A proline directly after a cysteine is the most distinctive feature of the site studied here: a rigid, nonpolar bump in a loop, with an acidic helix on one side and a run of small alanines on the other. It belongs to a ferredoxin from the DPANN group of archaea, one of a family of small iron-sulfur proteins that carry electrons. The binder is a 94-residue helical miniprotein. Structures and binding effects alike are computed, the effects by scoring interfaces that a model has generated; nothing here is measured.

Target sequence, ferredoxin: MAGFKIIYDRDACIGAAACAALDPERFEMNDDGKADLLKGKEDKPGLWILKIEELGEAQEAAESCPVDAIKIEEL

Starting binder sequence: SEEQEALKRLLRRQARTSIRILRKILRLAKDSEELLRMIEESEEVRYLIRIVQRILRKIENGEEVSEDDFRELMEVNRKFAELFFEVKKKKKKN

In silico complex, binder last:
């Protein structure tokens, strides 16, 4: 049962790469210089959603983004 | 000013990020004396740590901060992330 939702605005990403270092199970840097949300579903163009059971390192990844491209909602 | 306080909050957050990435690098390397030595003896790592320390001291001492400080921290975080991926790759080859 999922307890959280990661909401990732890929168009806002500036390529800081900290999210991929902090939470490599969920974020990986693409060749275009932006992060991908692994196993995420594109809810609409540029907006990626992933439901997760435990926060793990996702909160640190979200906090690392200087433009707040990664948000977490409790479900 | 409100702009200075907002920038200080952003810098604190980014400095925390710097420290968190470095901790992850060290955790990843903890069972390899070769990798730990490489990290601990790296002049670049020492230089990056000094940037983080200088910026945190500016904030602690009430000094004004700037967009240059933010750009420096962003570069620190990018380089620490690159090091994390380099260490991760080296562990997989061994």
């Amino acid at each position: 049962m999922a307890g959280f939702k990661i909401i990732y605005d890929r168009d806002a990403c500036i390529g800081a790469a900290a999210c991929a270092a902090l939470d490599p199970e969920r974020f990986e840097m693409n060749d275009d210089g932006k992060a991908d949300l692994l196993k995420g579903k594109e809810d609409k163009p540029g907006l990626w959603i992933l439901k997760i059971e435990e926060l793990g390192e996702a909160q640190e990844a979200a906090e690392s983004c200087p433009v707040d491209a990664i948000k977490i909602e409790e479900l | 000013s409100e702009e200075q306080e907002a920038l200080k909050r952003l810098l604190r957050r980014q400095a925390r990020t710097s420290i968190r990435i470095l901790r992850k690098i060290l955790r990843l390397a903890k069972d390899s004396e070769e990798l730990l030595r490489m990290i601990e003896e790296s002049e670049e790592v020492r230089y990056l740590i000094r940037i983080v320390q200088r910026i945190l001291r500016k904030i602690e001492n009430g000094e004004e901060v700037s967009e240059d400080d933010f750009r420096e921290l962003m570069e620190v975080n990018r380089k620490f992330a690159e090091l994390f991926f380099e260490v991760k790759k080296k562990k997989k080859k061994n």

The proline is the target's Pro66. In the starting model, two binder helices cover the site. From helix 1, Leu10 and Gln14 reach Pro66, Arg13 and Arg20 pair with target acids, Thr17 meets Ser64, and Ile21 and Lys24 lie along the stretch from Ala18 to Leu22. From helix 4, Phe70 and Met74 cover Pro66, Arg78 reaches the Gly15 backbone, and Ala81, Phe84 and Phe85 sit against the alanines and Pro24. Each mutant below is compared with the current lead, which at first is this design.

The first mutant carries tryptophan in place of Arg13, tryptophan in place of Phe70 and tyrosine in place of Phe84. In the starting design, Arg13 hydrogen-bonds to the backbone of the target's Glu63 and Cys65 and forms a salt bridge with its Asp68, Phe70 packs against Pro66, and Phe84 lies on Ala21 and Pro24. Predicted binding is far weaker, and the lead stays as it is. The model places none of the three new side chains reliably. One likely factor is that tryptophan has no charge to offer Asp68.

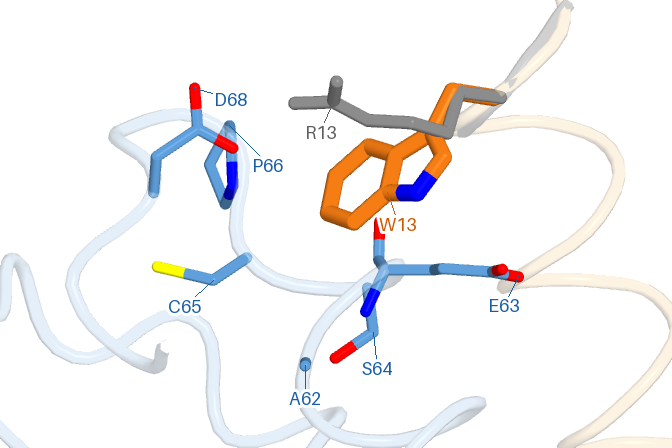
Tryptophan in place of Arg13, laid onto the earlier design's pose, near the target's Glu63, Cys65 and Asp68; the old side chain is gray, the new one orange and the target's residues blue. Only one of the repeated predictions is pictured each time, with dashes for its possible hydrogen bonds; the text counts only contacts that most of the models share.

The second mutant places arginine at two positions, replacing Thr17, which packs on the target's Ser64, and Met74, which packs on Pro66. The predicted effect is strongly negative, so neither change is kept. No dependable placement emerges for either arginine. Long, charged side chains probably fit poorly where a small residue and a nonpolar one sat.

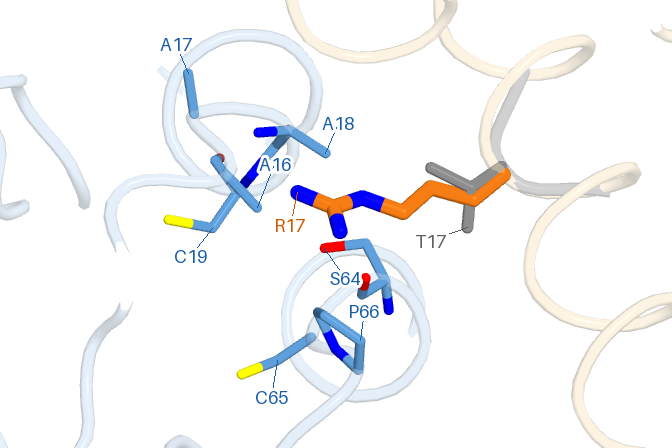
Arginine in place of Thr17, laid onto the earlier design's pose, near the target's Ala18, Ser64 and Pro66.

Next come glutamine in place of Leu10, lysine in place of Arg13 and threonine in place of Arg20. Leu10 touches Pro66, Arg13 makes the backbone and Asp68 contacts already described, and Arg20 forms salt bridges with the target's Glu60 and Glu63. This mutant is predicted to bind far more weakly, and the lead is unchanged. Its interface is not modelled with confidence. Lysine keeps the positive charge at position 13 but has fewer hydrogen-bonding groups than arginine, which may matter at so polar a spot.

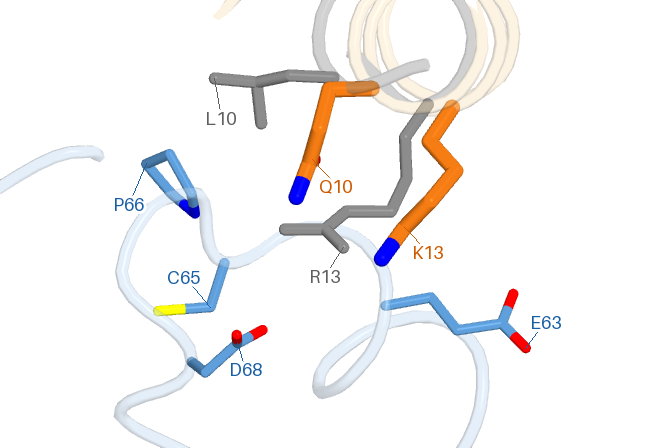
Lysine in place of Arg13 and glutamine in place of Leu10, near the target's Glu63, Cys65, Pro66 and Asp68.

Another mutant combines lysine in place of Leu10, glutamate in place of the binder's own Asp68 and glutamine in place of Arg78. Leu10 packs on Pro66, the binder's Asp68 has no steady contact with the target, and Arg78 hydrogen-bonds to the backbone of Gly15. Predicted binding is essentially unchanged, and the lead is retained. Lys10 loses the proline, Gln78 only grazes Gly15 and Ala16, and Phe84 no longer touches Pro24. Since the total holds steady, these contacts probably contribute little, or their loss is offset in a way the contacts do not show.

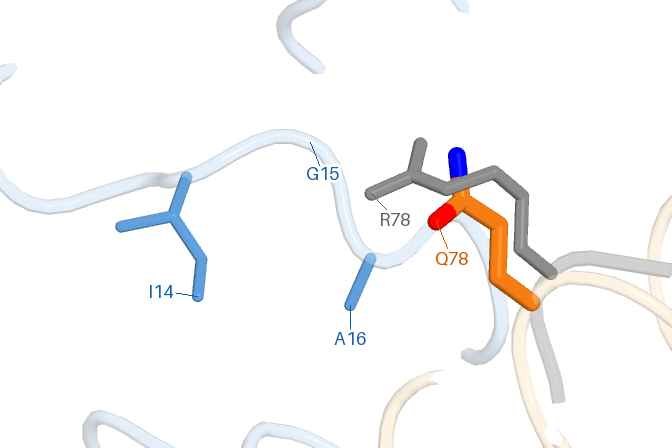
Glutamine in place of Arg78, near the target's Ile14, Gly15 and Ala16.

Three larger side chains follow: phenylalanine in place of Leu10, valine in place of Ala81 and tryptophan in place of Phe85. The old residues touch Pro66, Ala17, and the pair Ala20 and Ala21, respectively. The predicted effect is strongly negative, and the lead does not change. Phe10 still meets Pro66 and Val81 adds Ala18 to Ala17, but Trp85 keeps only Ala20. Ile21, Phe70 and Phe84 each lose a target contact as well, which suggests that the added bulk crowds the interface.

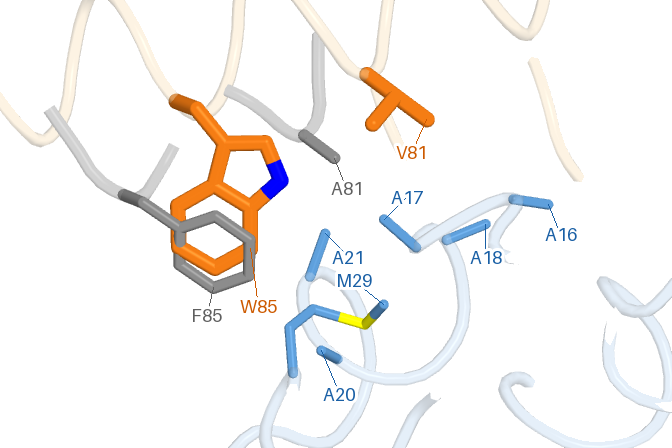
Tryptophan in place of Phe85 and valine in place of Ala81, near the target's Ala17, Ala18, Ala20 and Ala21.

The next mutant has isoleucine in place of Leu10 and alanine in place of Met74, both of which pack on Pro66 in the lead. Predicted binding is far weaker; the starting design remains the lead. Ile10 makes only marginal contact with the proline, Ala74 makes no steady contact at all, and Phe84 loses Pro24. Alanine is probably too short to cover the proline.

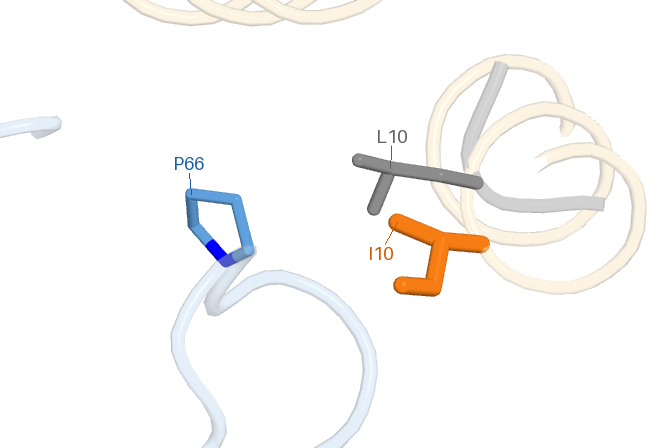
Isoleucine in place of Leu10, near the target's Pro66.

Lysine in place of Leu10 now returns, this time with leucine in place of Arg20. Leu10 packs on Pro66, while Arg20 packs on Glu60 and forms salt bridges with Glu60 and Glu63. This mutant is predicted to bind more tightly, and both changes are carried forward in a new lead. Lys10 has no steady target contact, Leu20 still packs on Glu60, and the binder's Arg16 gains a salt bridge with Glu63. That new pairing may compensate for the charge lost at position 20, although the two changes are not separated.

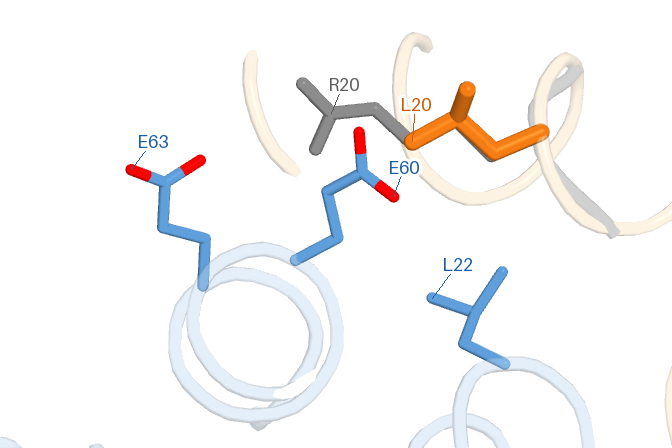
Leucine in place of Arg20, near the target's Leu22, Glu60 and Glu63.

On this lead, one mutant puts histidine in place of Arg13 and leucine in place of Phe84. Arg13 still bonds to the backbone of Glu63 and Cys65 and pairs with the target's Asp68; Phe84 packs on Ala21 and Pro24. Predicted binding drops sharply, and the lead stands. Neither new residue has a trustworthy modelled position. Histidine is shorter than arginine and often uncharged, so it is likely a poor stand-in beside an acid.

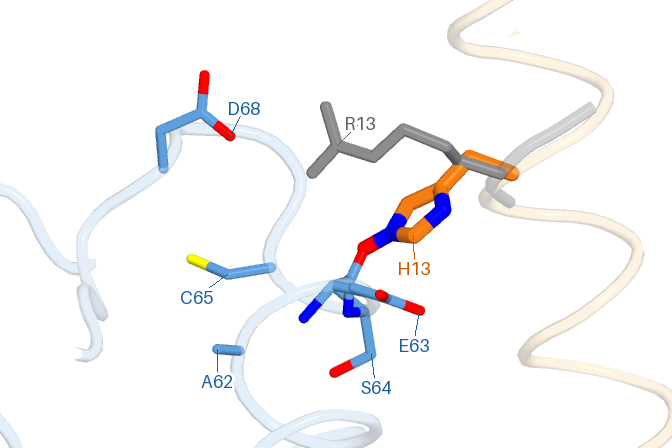
Histidine in place of Arg13, laid onto the earlier design's pose, near the target's Glu63, Cys65 and Asp68.

A further mutant has lysine in place of Arg16, which pairs with Glu63, and alanine in place of Ile21, which packs on the target's Ala18, Ala21 and Leu22. It is predicted to bind far more weakly and is set aside. The contacts cannot be read with confidence. Alanine offers much less nonpolar surface than isoleucine, a plausible part of the loss.

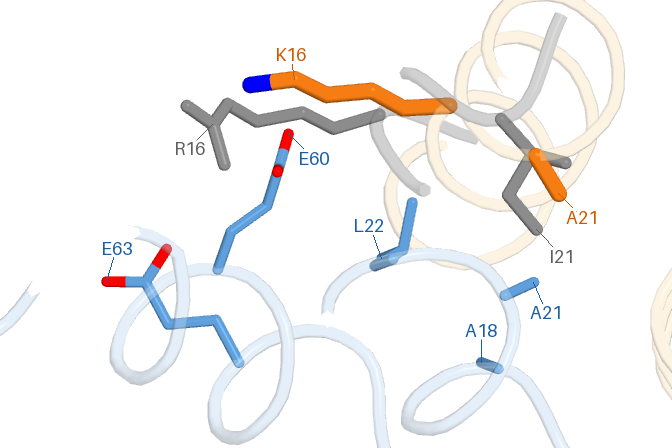
Alanine in place of Ile21 and lysine in place of Arg16, near the target's Ala18, Leu22, Glu60 and Glu63.

Histidine in place of Phe70 and valine in place of Ala81 come next. Phe70 packs on Pro66 and Ala81 on Ala17. The predicted effect is negative, and large; the lead is kept. Again the model does not settle on an interface. Histidine is more polar than phenylalanine and probably suits the nonpolar proline less well.

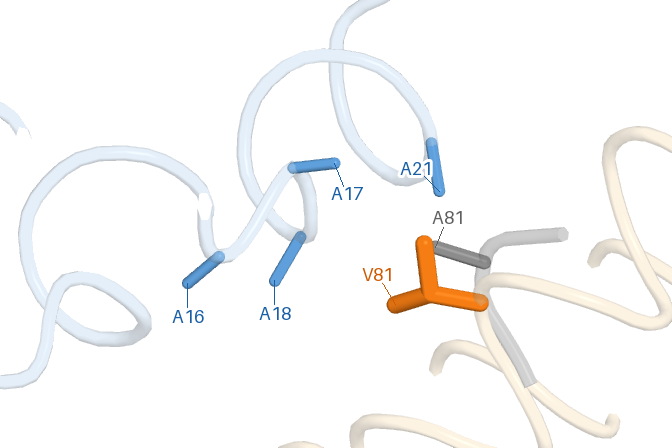
Valine in place of Ala81, near the target's Ala16, Ala17, Ala18 and Ala21.

Two changes away from the site follow: lysine in place of Arg46 and proline in place of the binder's Glu64. Neither old residue has a steady target contact. Predicted binding is about the same, so the lead is not replaced. The new residues do not touch the target either, which fits the flat result.

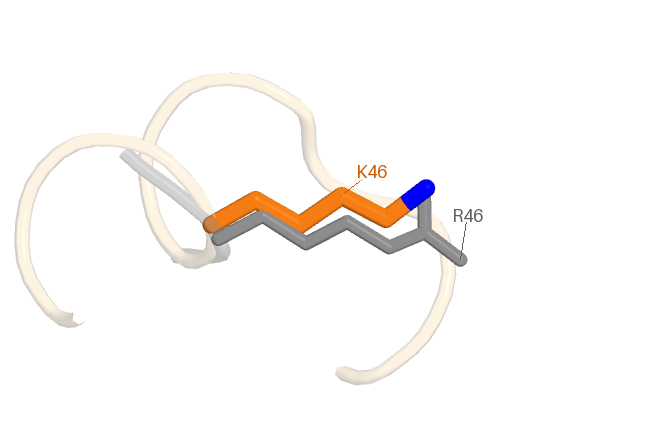
Lysine in place of Arg46, with no target residue close enough to be drawn.

The next mutant has threonine in place of Leu20 and tyrosine in place of Phe85. Leu20 packs on Glu60, and Phe85 now packs on the target's Ala20, Ala21 and Met29. Predicted binding is far weaker, and both changes are dropped. Thr20 shifts to Leu22, Tyr85 gains a hydrogen bond to the Ala20 backbone but loses Met29, and Gln14 loses Pro66. The added hydrogen bond evidently does not make up for the rest, perhaps because the tyrosine hydroxyl is polar in a largely nonpolar pocket.

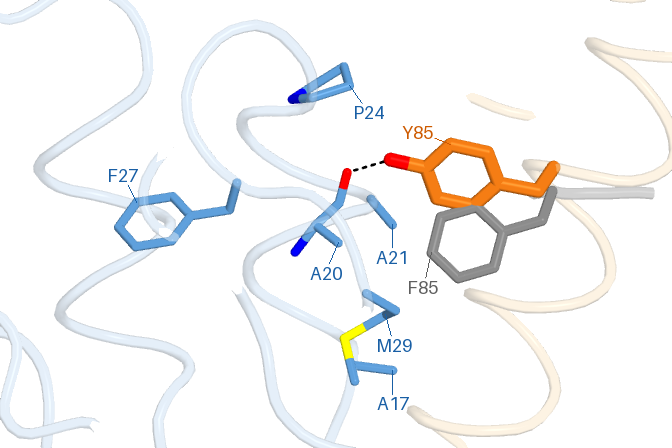
Tyrosine in place of Phe85, near the target's Ala20, Ala21, Pro24 and Met29.

Arginine in place of Tyr47 is then paired with tyrosine in place of Glu82; neither original residue has a steady target contact. The predicted effect is positive, and both changes join the lead. Arg47 still does not reach the target, whereas Tyr82 packs on Ala17. The aromatic ring probably adds nonpolar contact that glutamate lacked, though a contribution from position 47 cannot be excluded.

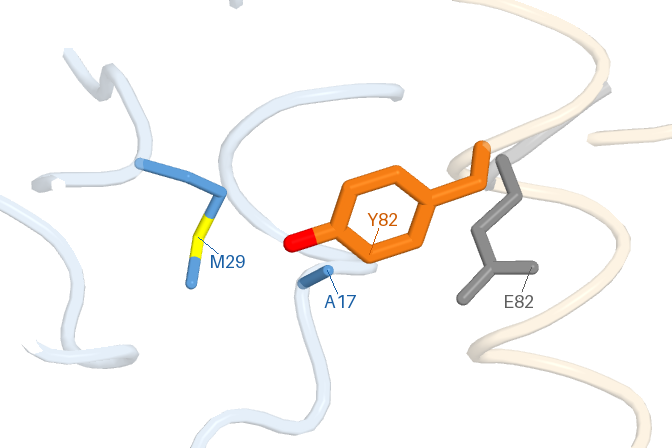
Tyrosine in place of Glu82, near the target's Ala17 and Met29.

Another mutant carries proline in place of the binder's Glu2, alanine in place of Lys8 and valine in place of Met74. Only Met74 touches the target, at Pro66. Predicted binding is stronger, and all three changes are carried forward. Val74 keeps the proline contact, while Pro2 and Ala8 make none. The listed contacts do not explain the gain, nor do they show which change brings it.

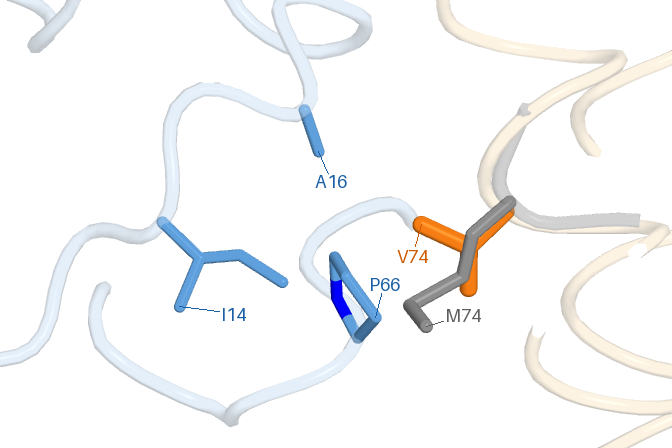
Valine in place of Met74, near the target's Ile14, Ala16 and Pro66.

Serine in place of Thr17 comes together with glutamine in place of Lys88. Thr17 packs on the target's Ser64, and Lys88 only brushes Pro24. There is no meaningful predicted change, and the lead is left alone. Ser17 and Gln88 keep those same contacts, and Arg13 additionally packs on Glu63. Serine is close to threonine in size and polarity, which likely explains the tolerance.

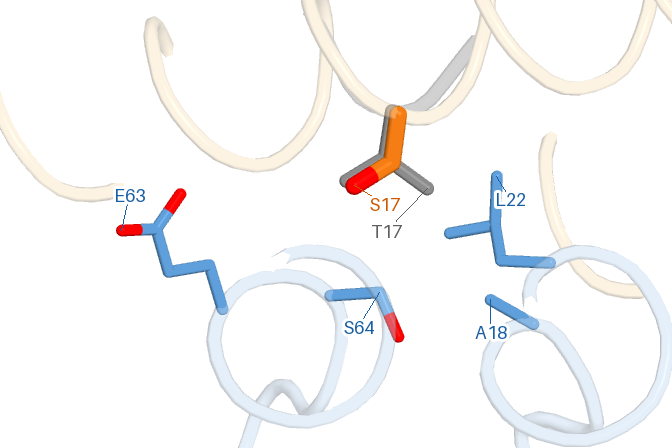
Serine in place of Thr17, near the target's Ala18, Leu22, Glu63 and Ser64.

The following mutant has methionine in place of Gln14, alanine in place of Ile21 and leucine in place of Phe85. Gln14 hydrogen-bonds to the Ser64 backbone and packs on Pro66, Ile21 covers Ala18, Ala21 and Leu22, and Phe85 covers Ala20, Ala21 and Met29. It is predicted to bind far more weakly, and none of it is kept. No reliable contacts can be assigned. Methionine cannot replace the hydrogen bond of glutamine, which may be one cause among several.

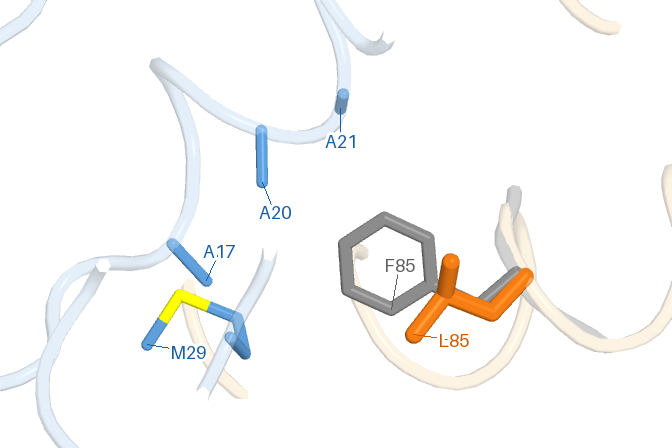
Leucine in place of Phe85, laid onto the earlier design's pose, near the target's Ala17, Ala20, Ala21 and Met29.

Tyrosine in place of Val74, serine in place of Phe84 and tryptophan in place of Phe85 form the next mutant. Val74 packs on Pro66, Phe84 on Ala21, and Phe85 on Ala20, Ala21 and Met29. Predicted binding is weaker, and the lead holds. Tyr74 moves to Ile14, Gly15 and Ala16, with a hydrogen bond to the Ile14 backbone, and Trp85 adds Ala17; but Ser84 hardly meets Ala21, and Tyr82 loses Ala17. Serine is probably too small and polar to replace phenylalanine, and the contacts gained elsewhere do not rescue the design.

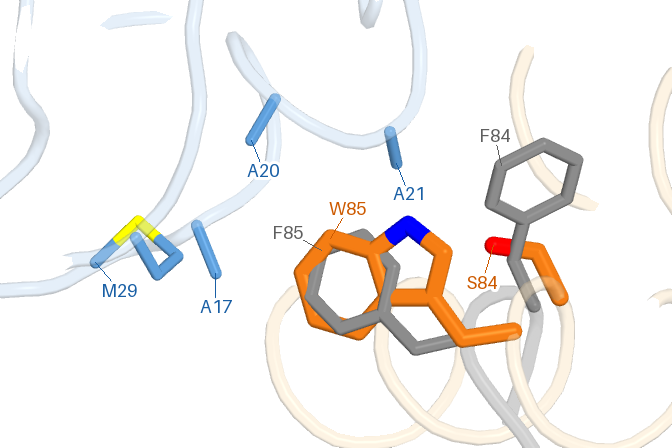
Tryptophan in place of Phe85 and serine in place of Phe84, near the target's Ala17, Ala20, Ala21 and Met29.

The next mutant has valine in place of Tyr82, which packs on Ala17, and tyrosine in place of Phe85, which packs on Ala20, Ala21 and Met29. It is predicted to bind more weakly, and the lead is unchanged. Val82 has no steady target contact, Tyr85 bonds to the Ala20 backbone but packs only on Ala20, and Arg78 loses Ala16. Valine is likely too small to reach Ala17 from position 82.

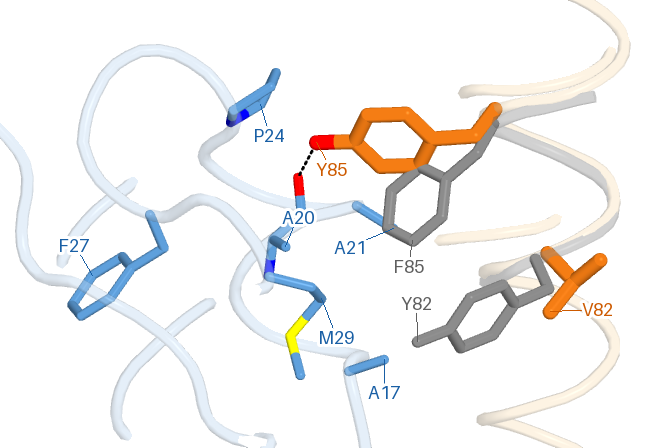
Tyrosine in place of Phe85 and valine in place of Tyr82, near the target's Ala17, Ala20, Ala21 and Met29.

That was the last mutant. The best design is therefore the lead with proline at 2, alanine at 8, lysine at 10, leucine at 20, arginine at 47, valine at 74 and tyrosine at 82. Its predicted binding is far stronger than that of the starting design, and its interface is modelled with confidence.

Final binder sequence: SPEQEALARKLRRQARTSILILRKILRLAKDSEELLRMIEESEEVRRLIRIVQRILRKIENGEEVSEDDFRELVEVNRKFAYLFFEVKKKKKKN

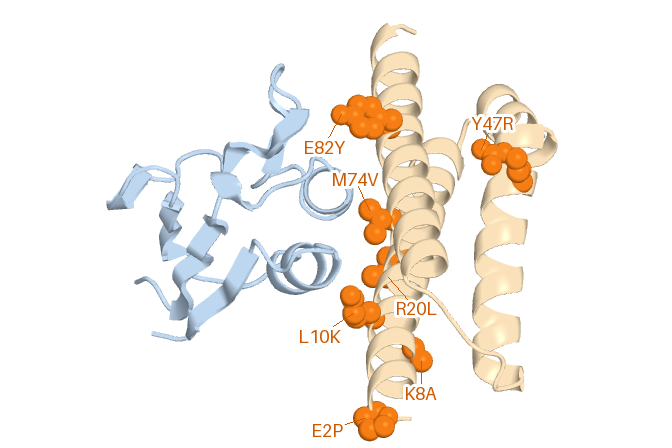
The whole final complex, with the target in pale blue, the binder in pale orange and the side chains that differ from the start as orange spheres.

Taken together, the predictions favor a binder that matches each part of this site with a different chemistry. Every mutant combines changes, so these lessons describe positions, not proven single effects. Beside the target's Glu63, Cys65 and Asp68, arginine at 13 is favored: designs with tryptophan, lysine or histidine there all fare far worse. Around Pro66, the best design uses phenylalanine at 70 and a medium-sized nonpolar residue at 74; arginine, alanine and tyrosine at 74 all appear in weaker designs. Leucine at 10 is dispensable, since lysine there is compatible with a better design.

Against the alanines, Leu22 and Met29, the predictions favor isoleucine at 21 and phenylalanine at 84 and 85. Every design that alters one of these is weaker, including those with the close relatives tyrosine and tryptophan at 85. Tyrosine at 82 appears useful over Ala17, and a small residue is the safer choice at 81. Position 17 accepts threonine or serine, and glutamine at 14 suits the Ser64 backbone and Pro66. Near the acidic helix, leucine at 20 works alongside arginine at 16. What to avoid, on this evidence, is extra bulk at the alanines, charge at 17 or 74, and trading nonpolar cover for an isolated hydrogen bond.